# Substitutions in a minibinder against a Chloroflexota STAS domain-containing protein

Target, a STAS domain-containing protein from Chloroflexota (possibly one domain of it): MSDSESSICLHPNGYIEVIFRGVVRSSRLAELIEEAQRLSEKYSSINVLIDGRNGATSRTARSFSTMMRMGRFPNVTQLIILTTDDPARIDAIRGPGVVTSILTSALGFRPIYTSDEAEARRLAAKK

Starting minibinder, 63 residues: NMTEEELPEEIEKSPEHPEKAKIILQEAIKQYVDSDDEEITDEQMEEINATVSERFPEYLKSQ

Predicted complex (target, then binder):
């Protein structure tokens, strides 16, 4: 899958939906972050669901720098990350503690991880 | 658990901690990773985590 197939939209149930496809390079990640910021500015509070079942951000210095440089999302209340239940994929997504903590601090919140799509969508739609 | 109600605000909410942590992480990445665009290996990630933990041990306690 190509990262050009990754997408972002405002879901009808009132949350921002980001779908990753393939290995998301830093230039595409920056586009998705900018659009998420633009969409979130219309709301005093909104959740984000990232569907990472068929894609993930590249684990590169440039991707980490992009995340840290683009800052917090002050209007995003909760980030929900929908993953596969593959143990190797879960370990890669959750990552080592201190780096993950610094990156989530740059985003302003600690994400919720789940492999249950119905749960993920329910959490994202929760006010 | 890190909430305003559990800890003094100045200690746990210091703006300096997140910015210092970012700088230390960026420096650790530069120490172990030669290319901005190649995948960071699991071994490199372990080295980065150990280095950040050594240089800023109080950060994990504040999170």
């Amino acid at each position: 899958m190509s990262d050009s197939e990754s997408s972002i939209c405002l879901h009808p149930n009132g949350y921002i939906e980001v779908i990753f496809r393939g290995v998301v390079r830093s230039s595409r990640l920056a586009e998705l972050i900018e659009e998420a910021q633009r969409l979130s500015e219309k709301y005093s509070s909104i959740n984000v669901l990232i569907d990472g079942r068929n894609g993930a951000t590249s684990r590169t210095a440039r991707s980490f720098s992009t995340m840290m440089r683009m800052g917090r999302f002050p209007n995003v209340t909760q980030l929900i990350i929908l993953t596969t239940d593959d143990p190797a994929r879960i370990d890669a997504i959750r990552g080592p503690g201190v780096v993950t903590s610094i990156l989530t601090s740059a985003l302003g919140f600690r994400p919720i991880y789940t492999s249950d799509e119905a749960e993920a969508r329910r959490l994202a739609a929760k006010k | 658990n890190m909430t305003e109600e559990e800890l003094p605000e100045e200690i746990e909410k210091s703006p300096e901690h997140p910015e210092k942590a970012k700088i230390i992480l960026q420096e650790a990445i530069k120490q172990y990773v030669d290319s901005d665009d190649e995948e960071i290996t699991d071994e490199q990630m372990e080295e980065i985590n150990a280095t950040v933990s050594e240089r800023f041990p109080e950060y994990l306690k504040s999170q």

The site combined a largely hydrophobic helical surface, including target F64, M68, V98, V99 and I102, with a basic edge at target R59 and R62. The binder covered the hydrophobic part with helix 2 (notably L25 and I29) and helix 3 (notably M45). The loop between them ran along the basic edge, where binder D36 and I40 hydrogen-bonded to the target backbone.

All structures, and all verdicts on whether binding rose, fell or held, were computed rather than measured. Each variant was made from the best design so far, called the template, and compared with it.

## P18A and P57A

Between the starting design and the P18A/P57A variant, the better predicted binder was the variant. Neither proline had a steady target contact. Afterwards, A18 in helix 2 only grazed target S105, and A57 in helix 3 still had no partner.

The binder shifted, however, bringing its L7 onto target V98, its K22 onto target I102 and its E39 into a hydrogen bond with the target R59 backbone, while binder N49 and Y59 lost some packing. Alanine suits a helix better than proline, so the benefit may have come through the binder's shape. This variant became the template.

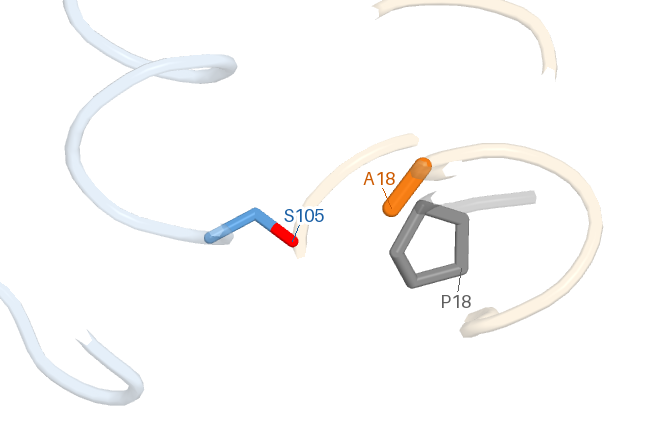
P18A beside target S105, with the old side chain in gray, the new one in orange and the target residue in blue. Here and below, any dashes link polar atoms that lie close in one sampled model; the text follows the consensus of the predictions, so the two can differ.

## I40E and V52M

With I40E and V52M, predicted association was strongly disfavored relative to the template. Loop residue I40 had rested against target R59, T60 and F64, and V52 in helix 3 against target V98. The variant could not be placed reliably on the target. Burying a carboxylate beside a phenylalanine was a plausible cost, but V52M may also have contributed.

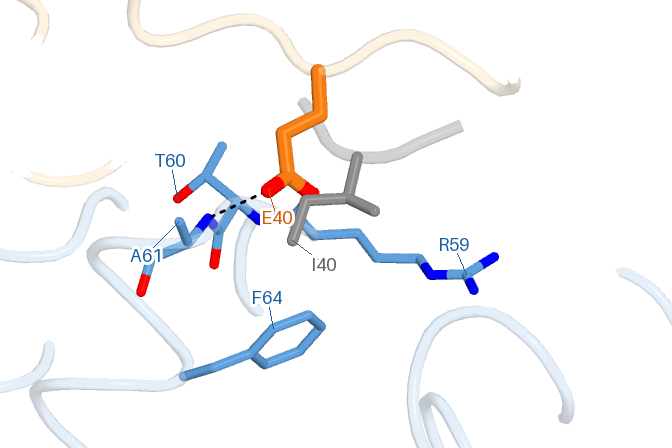
I40E with target R59, T60, A61 and F64.

## P8T, I11N, E38D and S53L

The set P8T, I11N, E38D and S53L roughly matched the template in predicted binding and was not kept. In helix 1, T8 hydrogen-bonded to target S101 and reached target R110, while N11 lost the isoleucine's packing against that serine. Loop position 38 stayed peripheral, and L53 in helix 3 settled against target V98. Small gains and losses may have cancelled.

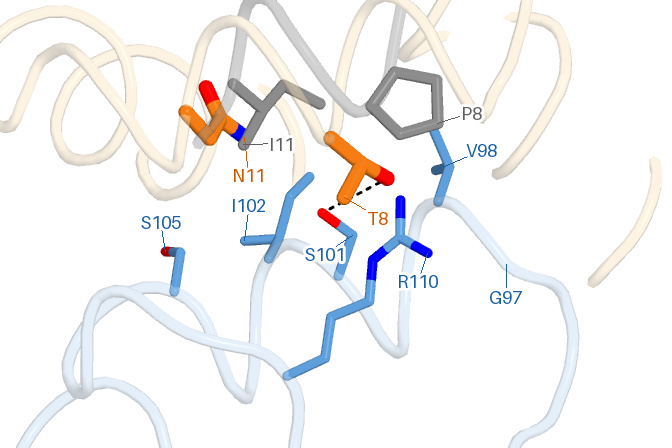
I11N and P8T near target S101, I102, S105 and R110.

## A18E, K22R, E39R and I40M

The expected effect of A18E, K22R, E39R and I40M on affinity was detrimental. In helix 2, E18 met target S105, while R22 kept target M68 but lost target I102 and A106. In the loop, M40 preserved the backbone bonds to target R59, but R39 replaced a hydrogen bond to that arginine with a nearby positive charge. Binder D36 also lost its backbone bonds. Repulsion may have unsettled the loop, though no substitution was isolated.

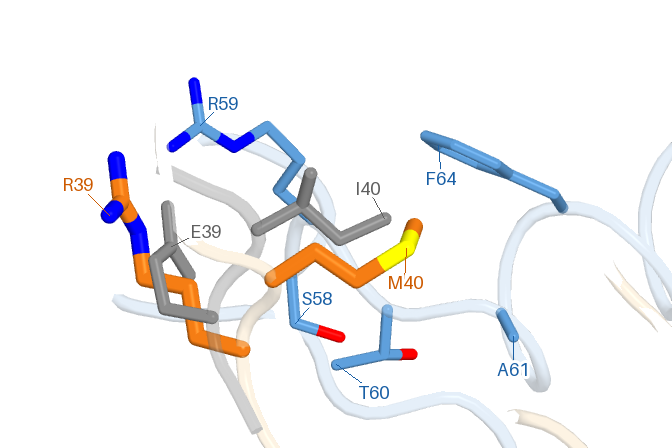
I40M and E39R with target R59, T60, A61 and F64.

## E12T, A18E, L25M and I29L

Of the template and the E12T/A18E/L25M/I29L variant, neither was predicted to bind better, so the template stayed. M25 kept the leucine's partners and added target F64 and L103, while L29 still lay against target A61 and F64. Both positions appeared to accept another sizeable hydrophobic residue.

E18 touched target S105, and T12 in helix 1 gave up a salt bridge to target R110. Binder D36 lost its backbone bonds here too, so that loss did not always accompany a worse prediction.

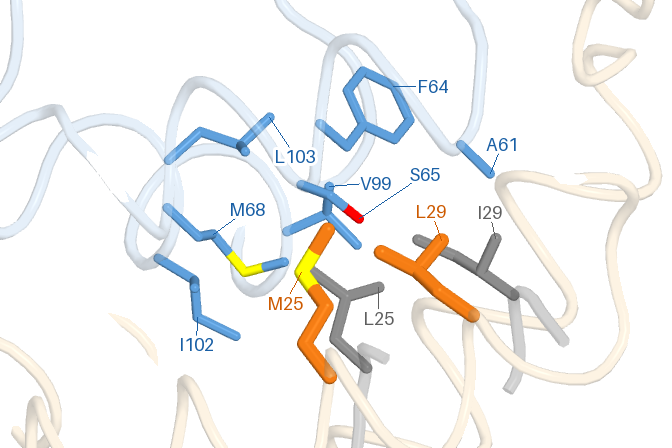
L25M and I29L among target A61, F64, M68, V99, I102 and L103.

## L7F and A18E

For the binder carrying L7F and A18E, modelled association was on par with the template. F7 in helix 1 kept target V98 and added target I102. E18 formed a salt bridge with target R72 and a hydrogen bond with target S105. The extra contacts brought no clear gain, perhaps partly because exposed polar pairs compete with water. Neither substitution was kept.

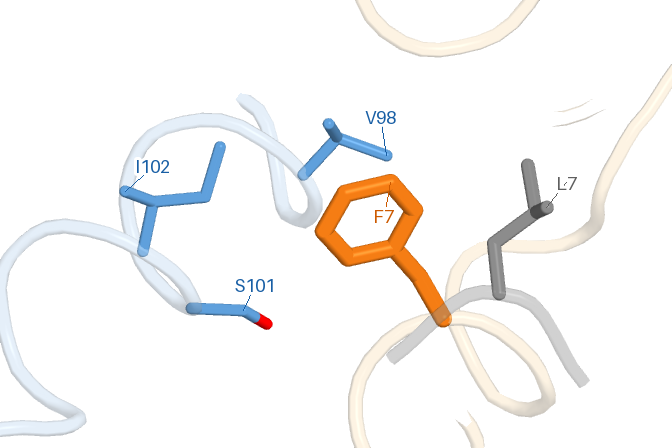
L7F with target V98, S101 and I102, the old binder overlaid on the new pose.

## I11V, I29T, I40M and M45N

Together, I11V, I29T, I40M and M45N fell far below the template in predicted binding. M45 had spanned target R59, F64, P96 and V99, whereas N45 merely brushed the first two. T29 kept target F64 but lost target A61. V11 moved to target I102 and S105, and M40 retained backbone pairing with target R59. The likeliest cost was placing small polar side chains at 29 and 45 against a hydrophobic surface.

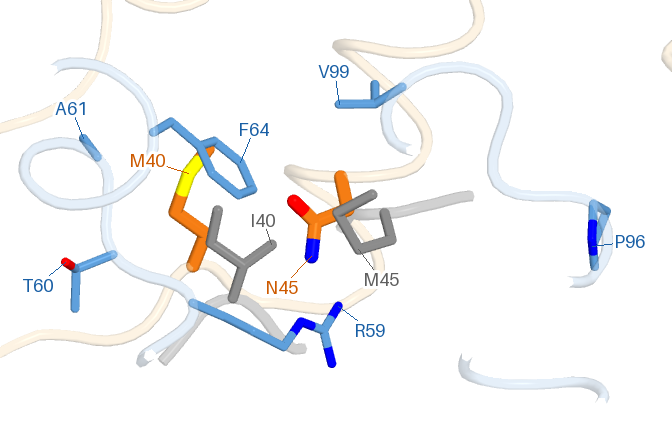
I40M and M45N with target R59, F64, P96 and V99.

## E12I, I29A, D37Y and S53E

The computed effect of E12I, I29A, D37Y and S53E on affinity was severely detrimental. A29 no longer reached target A61 or F64. I12 and loop residue Y37 lost salt bridges to target R110 and R62, respectively. There was new packing, including Y37 on target R25 and E53 on target V98, but it apparently could not make up for the missing bulk and charge pairs.

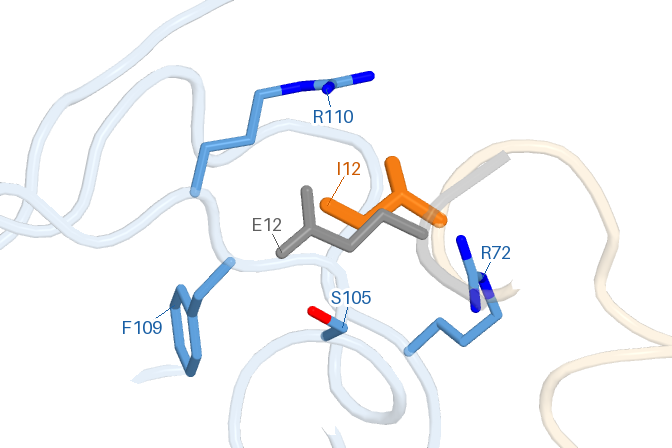
E12I near target S105 and R110, with the old binder superimposed on the new pose.

## L7K and A18V

Compared with the L7K/A18V variant, the template was the better predicted binder. L7 had leaned on target V98, but K7 found no steady partner. V18, like alanine, only skimmed target S105. Farther away, binder D36 lost its backbone bonds. Lysine is a poor match for a valine surface, making L7K the more likely cause.

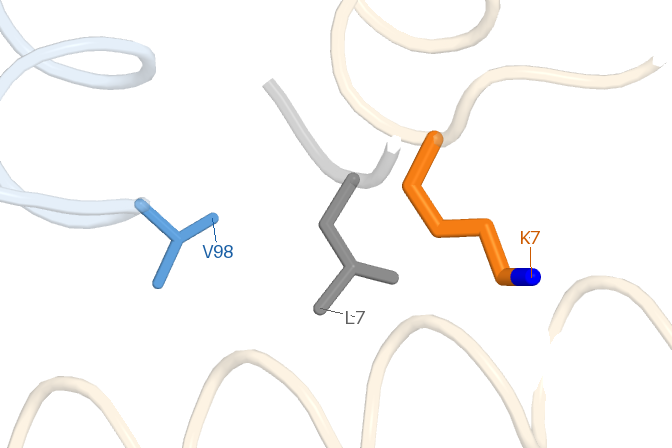
L7K beside target V98.

## A18V and L25K

A18V with L25K left predicted association heavily disfavored against the template. L25 had sat among target M68, V99 and I102, while K25 made only glancing contact with target V98 and V99. V18 rested on target S105. Since methionine at 25 had been tolerated in an earlier combination, the problem was probably a charge in the middle of the hydrophobic patch.

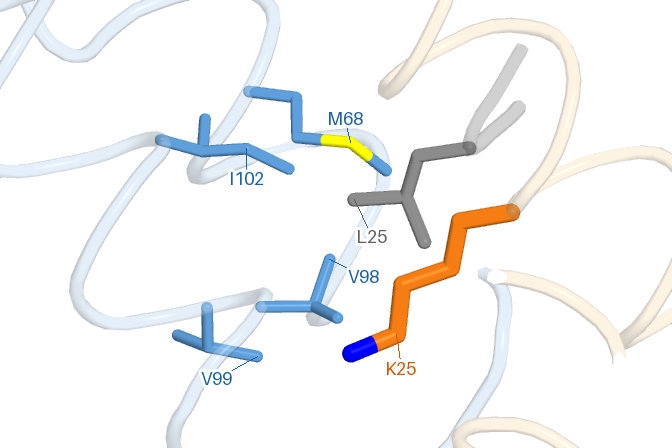
L25K with target M68, V98, V99 and I102.

## D37E and E39T

The pair D37E and E39T was predicted to underperform the template. The longer E37 paired with target R25 instead of target R62, and T39 lost the hydrogen bond to the target R59 backbone. Binder D36 lost both its backbone bonds and its salt bridge. The loop seemed to depend on where its acidic groups sat as well as on their charge.

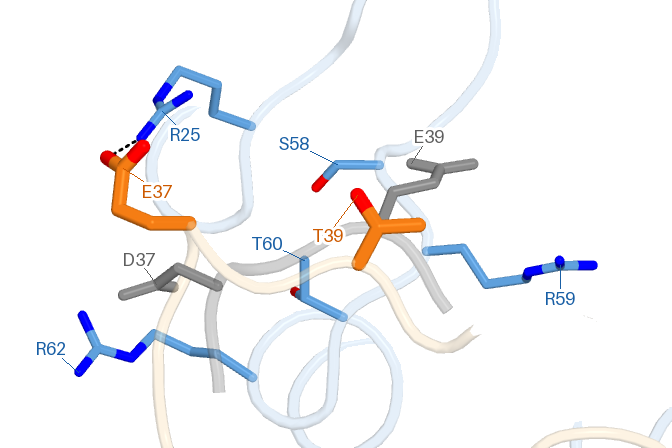
E39T and D37E near target R25, R59, T60 and R62.

## P8V and K22A

No real effect on affinity was expected from P8V and K22A, and they were not carried forward. V8 added target V98 to the proline's contact with target S101. A22 kept target M68 and lost target I102 and A106, but also removed a positive charge near target R72. The lysine's packing may have been worth about as much as its repulsion cost.

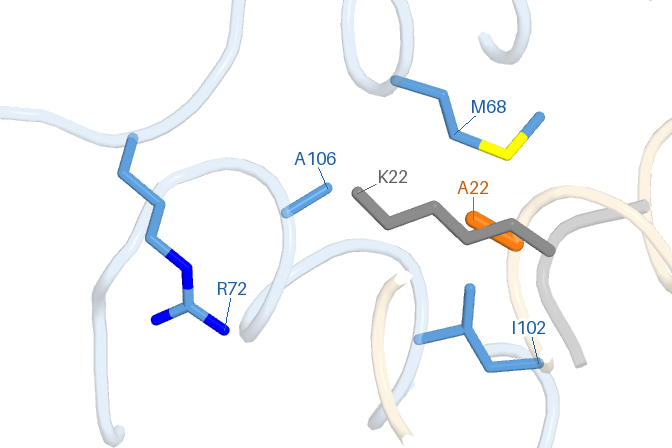
K22A with target M68, R72, I102 and A106.

## L7F, I29R, D36E and E39R

Between the template and the L7F/I29R/D36E/E39R variant, the template was by far the better predicted binder. R29 kept the isoleucine's partners and hydrogen-bonded to target S65, but brought charge next to target F64. E36 retained the backbone bonds without the salt bridge to target R62, and R39 again sat near target R59. F7 moved from target V98 to I102. Adding arginines along an already basic edge plausibly did much of the damage.

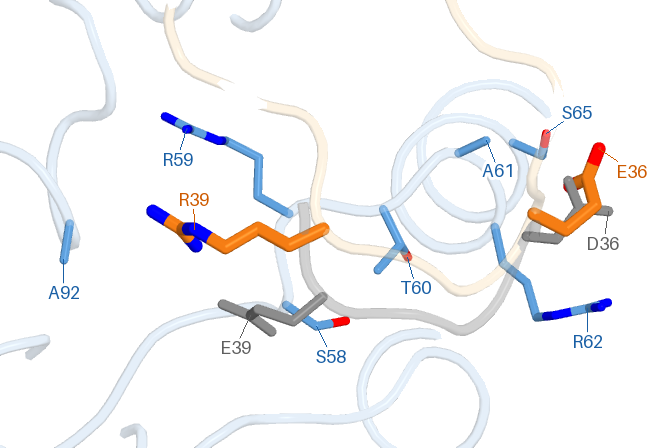
D36E and E39R with target R59, A61 and R62.

## I11M, K22G, Q26M and N49V

For the binder carrying I11M, K22G, Q26M and N49V, predicted association was favored over the template. M11 left target S101 for target I102, S105 and A106. In helix 2, Q26 had only grazed target M68, whereas M26 lay across target F64, S65 and M68. G22 gave up most of the lysine's packing along with its charge near target R72. V49 in helix 3 exchanged a hydrogen bond to the target V98 backbone for packing against that residue.

Broader hydrophobic coverage was a reasonable explanation, although the credit could not be divided. All four substitutions entered the template.

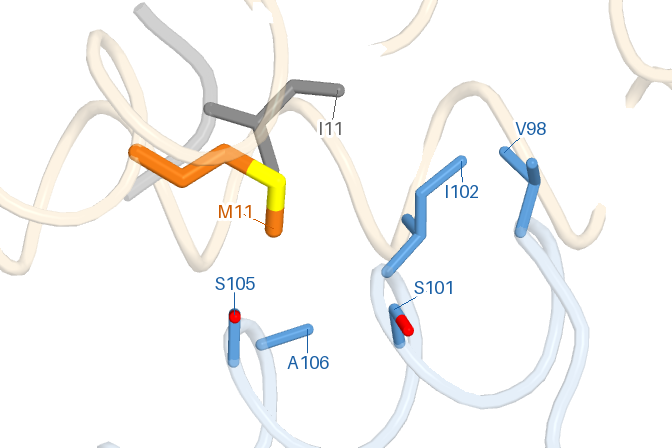
I11M near target S101, I102, S105 and A106.

## A21L and D36T

A21L with D36T underperformed the new template in predicted binding. Despite its size, L21 in helix 2 remained marginal to target I102. T36 still hydrogen-bonded to target R62, but lost the salt bridge to it and the backbone bond to target A61. This suggested that a neutral hydroxyl could not fully replace the aspartate.

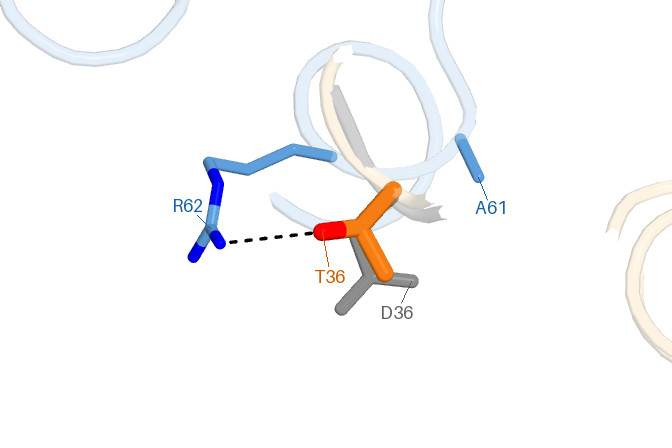
D36T beside target A61 and R62.

## E12A, A21M, D36N and E38P

The predicted effect of E12A, A21M, D36N and E38P on affinity was strongly detrimental. No trustworthy bound arrangement emerged, so new contacts could not explain it. The set removed the acids paired with target R110 and R62, and proline may have constrained the loop unfavorably. Positions 21 and 38 had previously made only faint contact.

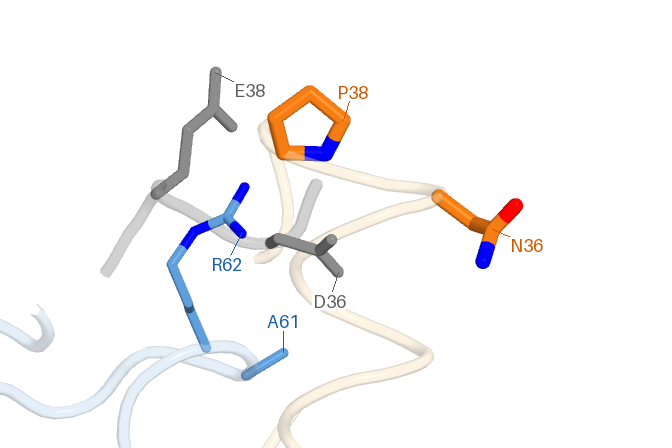
D36N and E38P with target A61 and R62, the variant overlaid on the earlier design's pose.

## M11T and D42Y

Of the template and the M11T/D42Y variant, the template was expected to bind far better. T11 lost all the methionine's steady contacts. D42 in helix 3 had formed salt bridges with target R59 and R94; Y42 instead hydrogen-bonded to the former and touched target A92. The binder shifted, and its L25 lost target I102 and L103. Weakening two separate anchors probably let the interface slip.

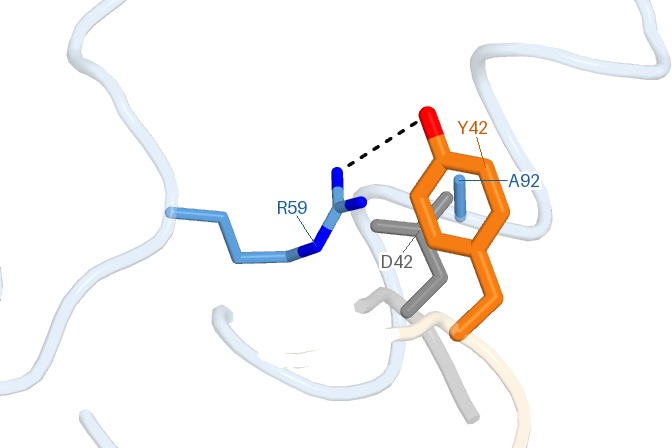
D42Y with target R59 and A92, the old binder placed on the new pose.

## E4K, A21S, M26L and E39L

With E4K, A21S, M26L and E39L, computed association was strongly disfavored relative to the template. K4 in helix 1 still touched target V98, and S21 stayed marginal. L26 failed to reach target F64, and L39 lost the salt bridge that E39 made with target R94 in this template. Those losses were plausible causes, though binder M11 and D36 also shed contacts.

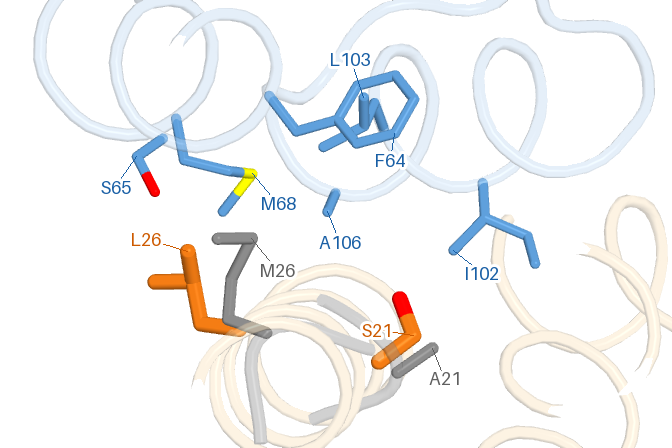
M26L and A21S with target F64, S65, M68, I102 and A106.

## P8S and E19Y

The pair P8S and E19Y outperformed the template in predicted binding and was kept. Position 8 had no steady target contact before or after. E19 in helix 2 had none either, but Y19 lay against target M68, as binder I23 now did too. Aromatic rings pack well with methionine, which may explain the gain, although an indirect effect of removing the helix 1 proline remained possible.

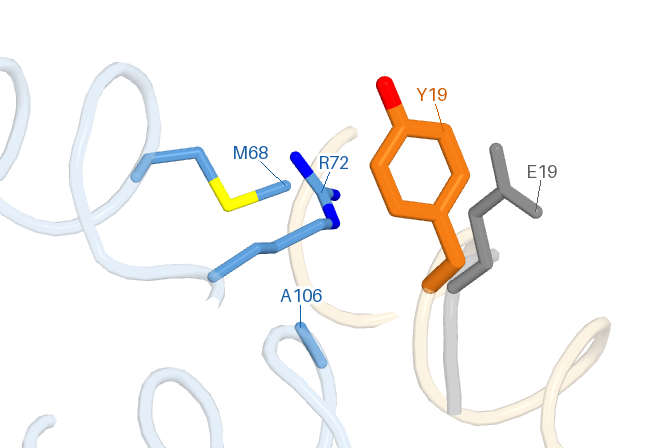
E19Y with target M68, R72 and A106.

## The resulting design and what the target favored

The best design overall had this sequence: NMTEEELSEEMEKSPEHAYKAGIILMEAIKQYVDSDDEEITDEQMEEIVATVSERFAEYLKSQ

It carried P8S, I11M, P18A, E19Y, K22G, Q26M, N49V and P57A. It was predicted to bind far better than the starting design, and its interface was modelled with confidence.

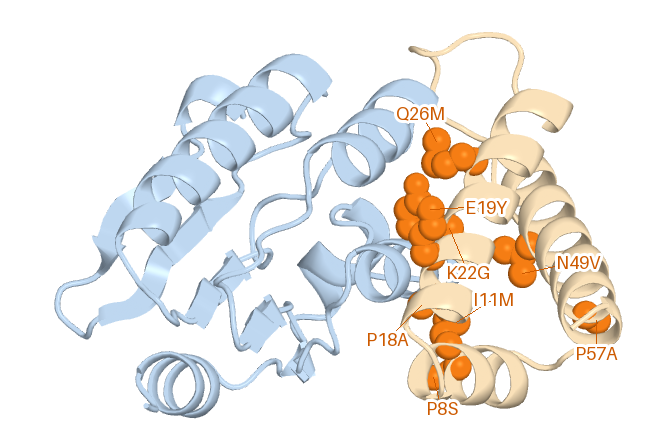
The whole final complex, with the target pale blue, the binder pale orange and side chains that differ from the start as orange spheres.

Because substitutions always came in groups, the preferences at single positions were inferences. The predictions favored sizeable nonpolar side chains over the target's helices: binder L25 on target V99, I102 and L103, binder M26, I29 and I40 around target F64, and binder M45 on target V99. Binder L7 and M11 extended this cover over target I102, V49 over target V98, and Y19 and I23 over target M68. Replacing helical prolines accompanied two gains, although other replacements at position 8 came with no change.

Along the basic edge, the predictions favored backbone pairing through binder positions 36 and 40, supported by well-placed acids: D36 and D37 for target R62, E39 for target R94, and D42 for target R59 and R94. They disfavored variants that put charged, polar or very small side chains at binder positions 25, 29, 40 or 45, neutralized or lengthened those acids, or brought a positive charge next to target R59.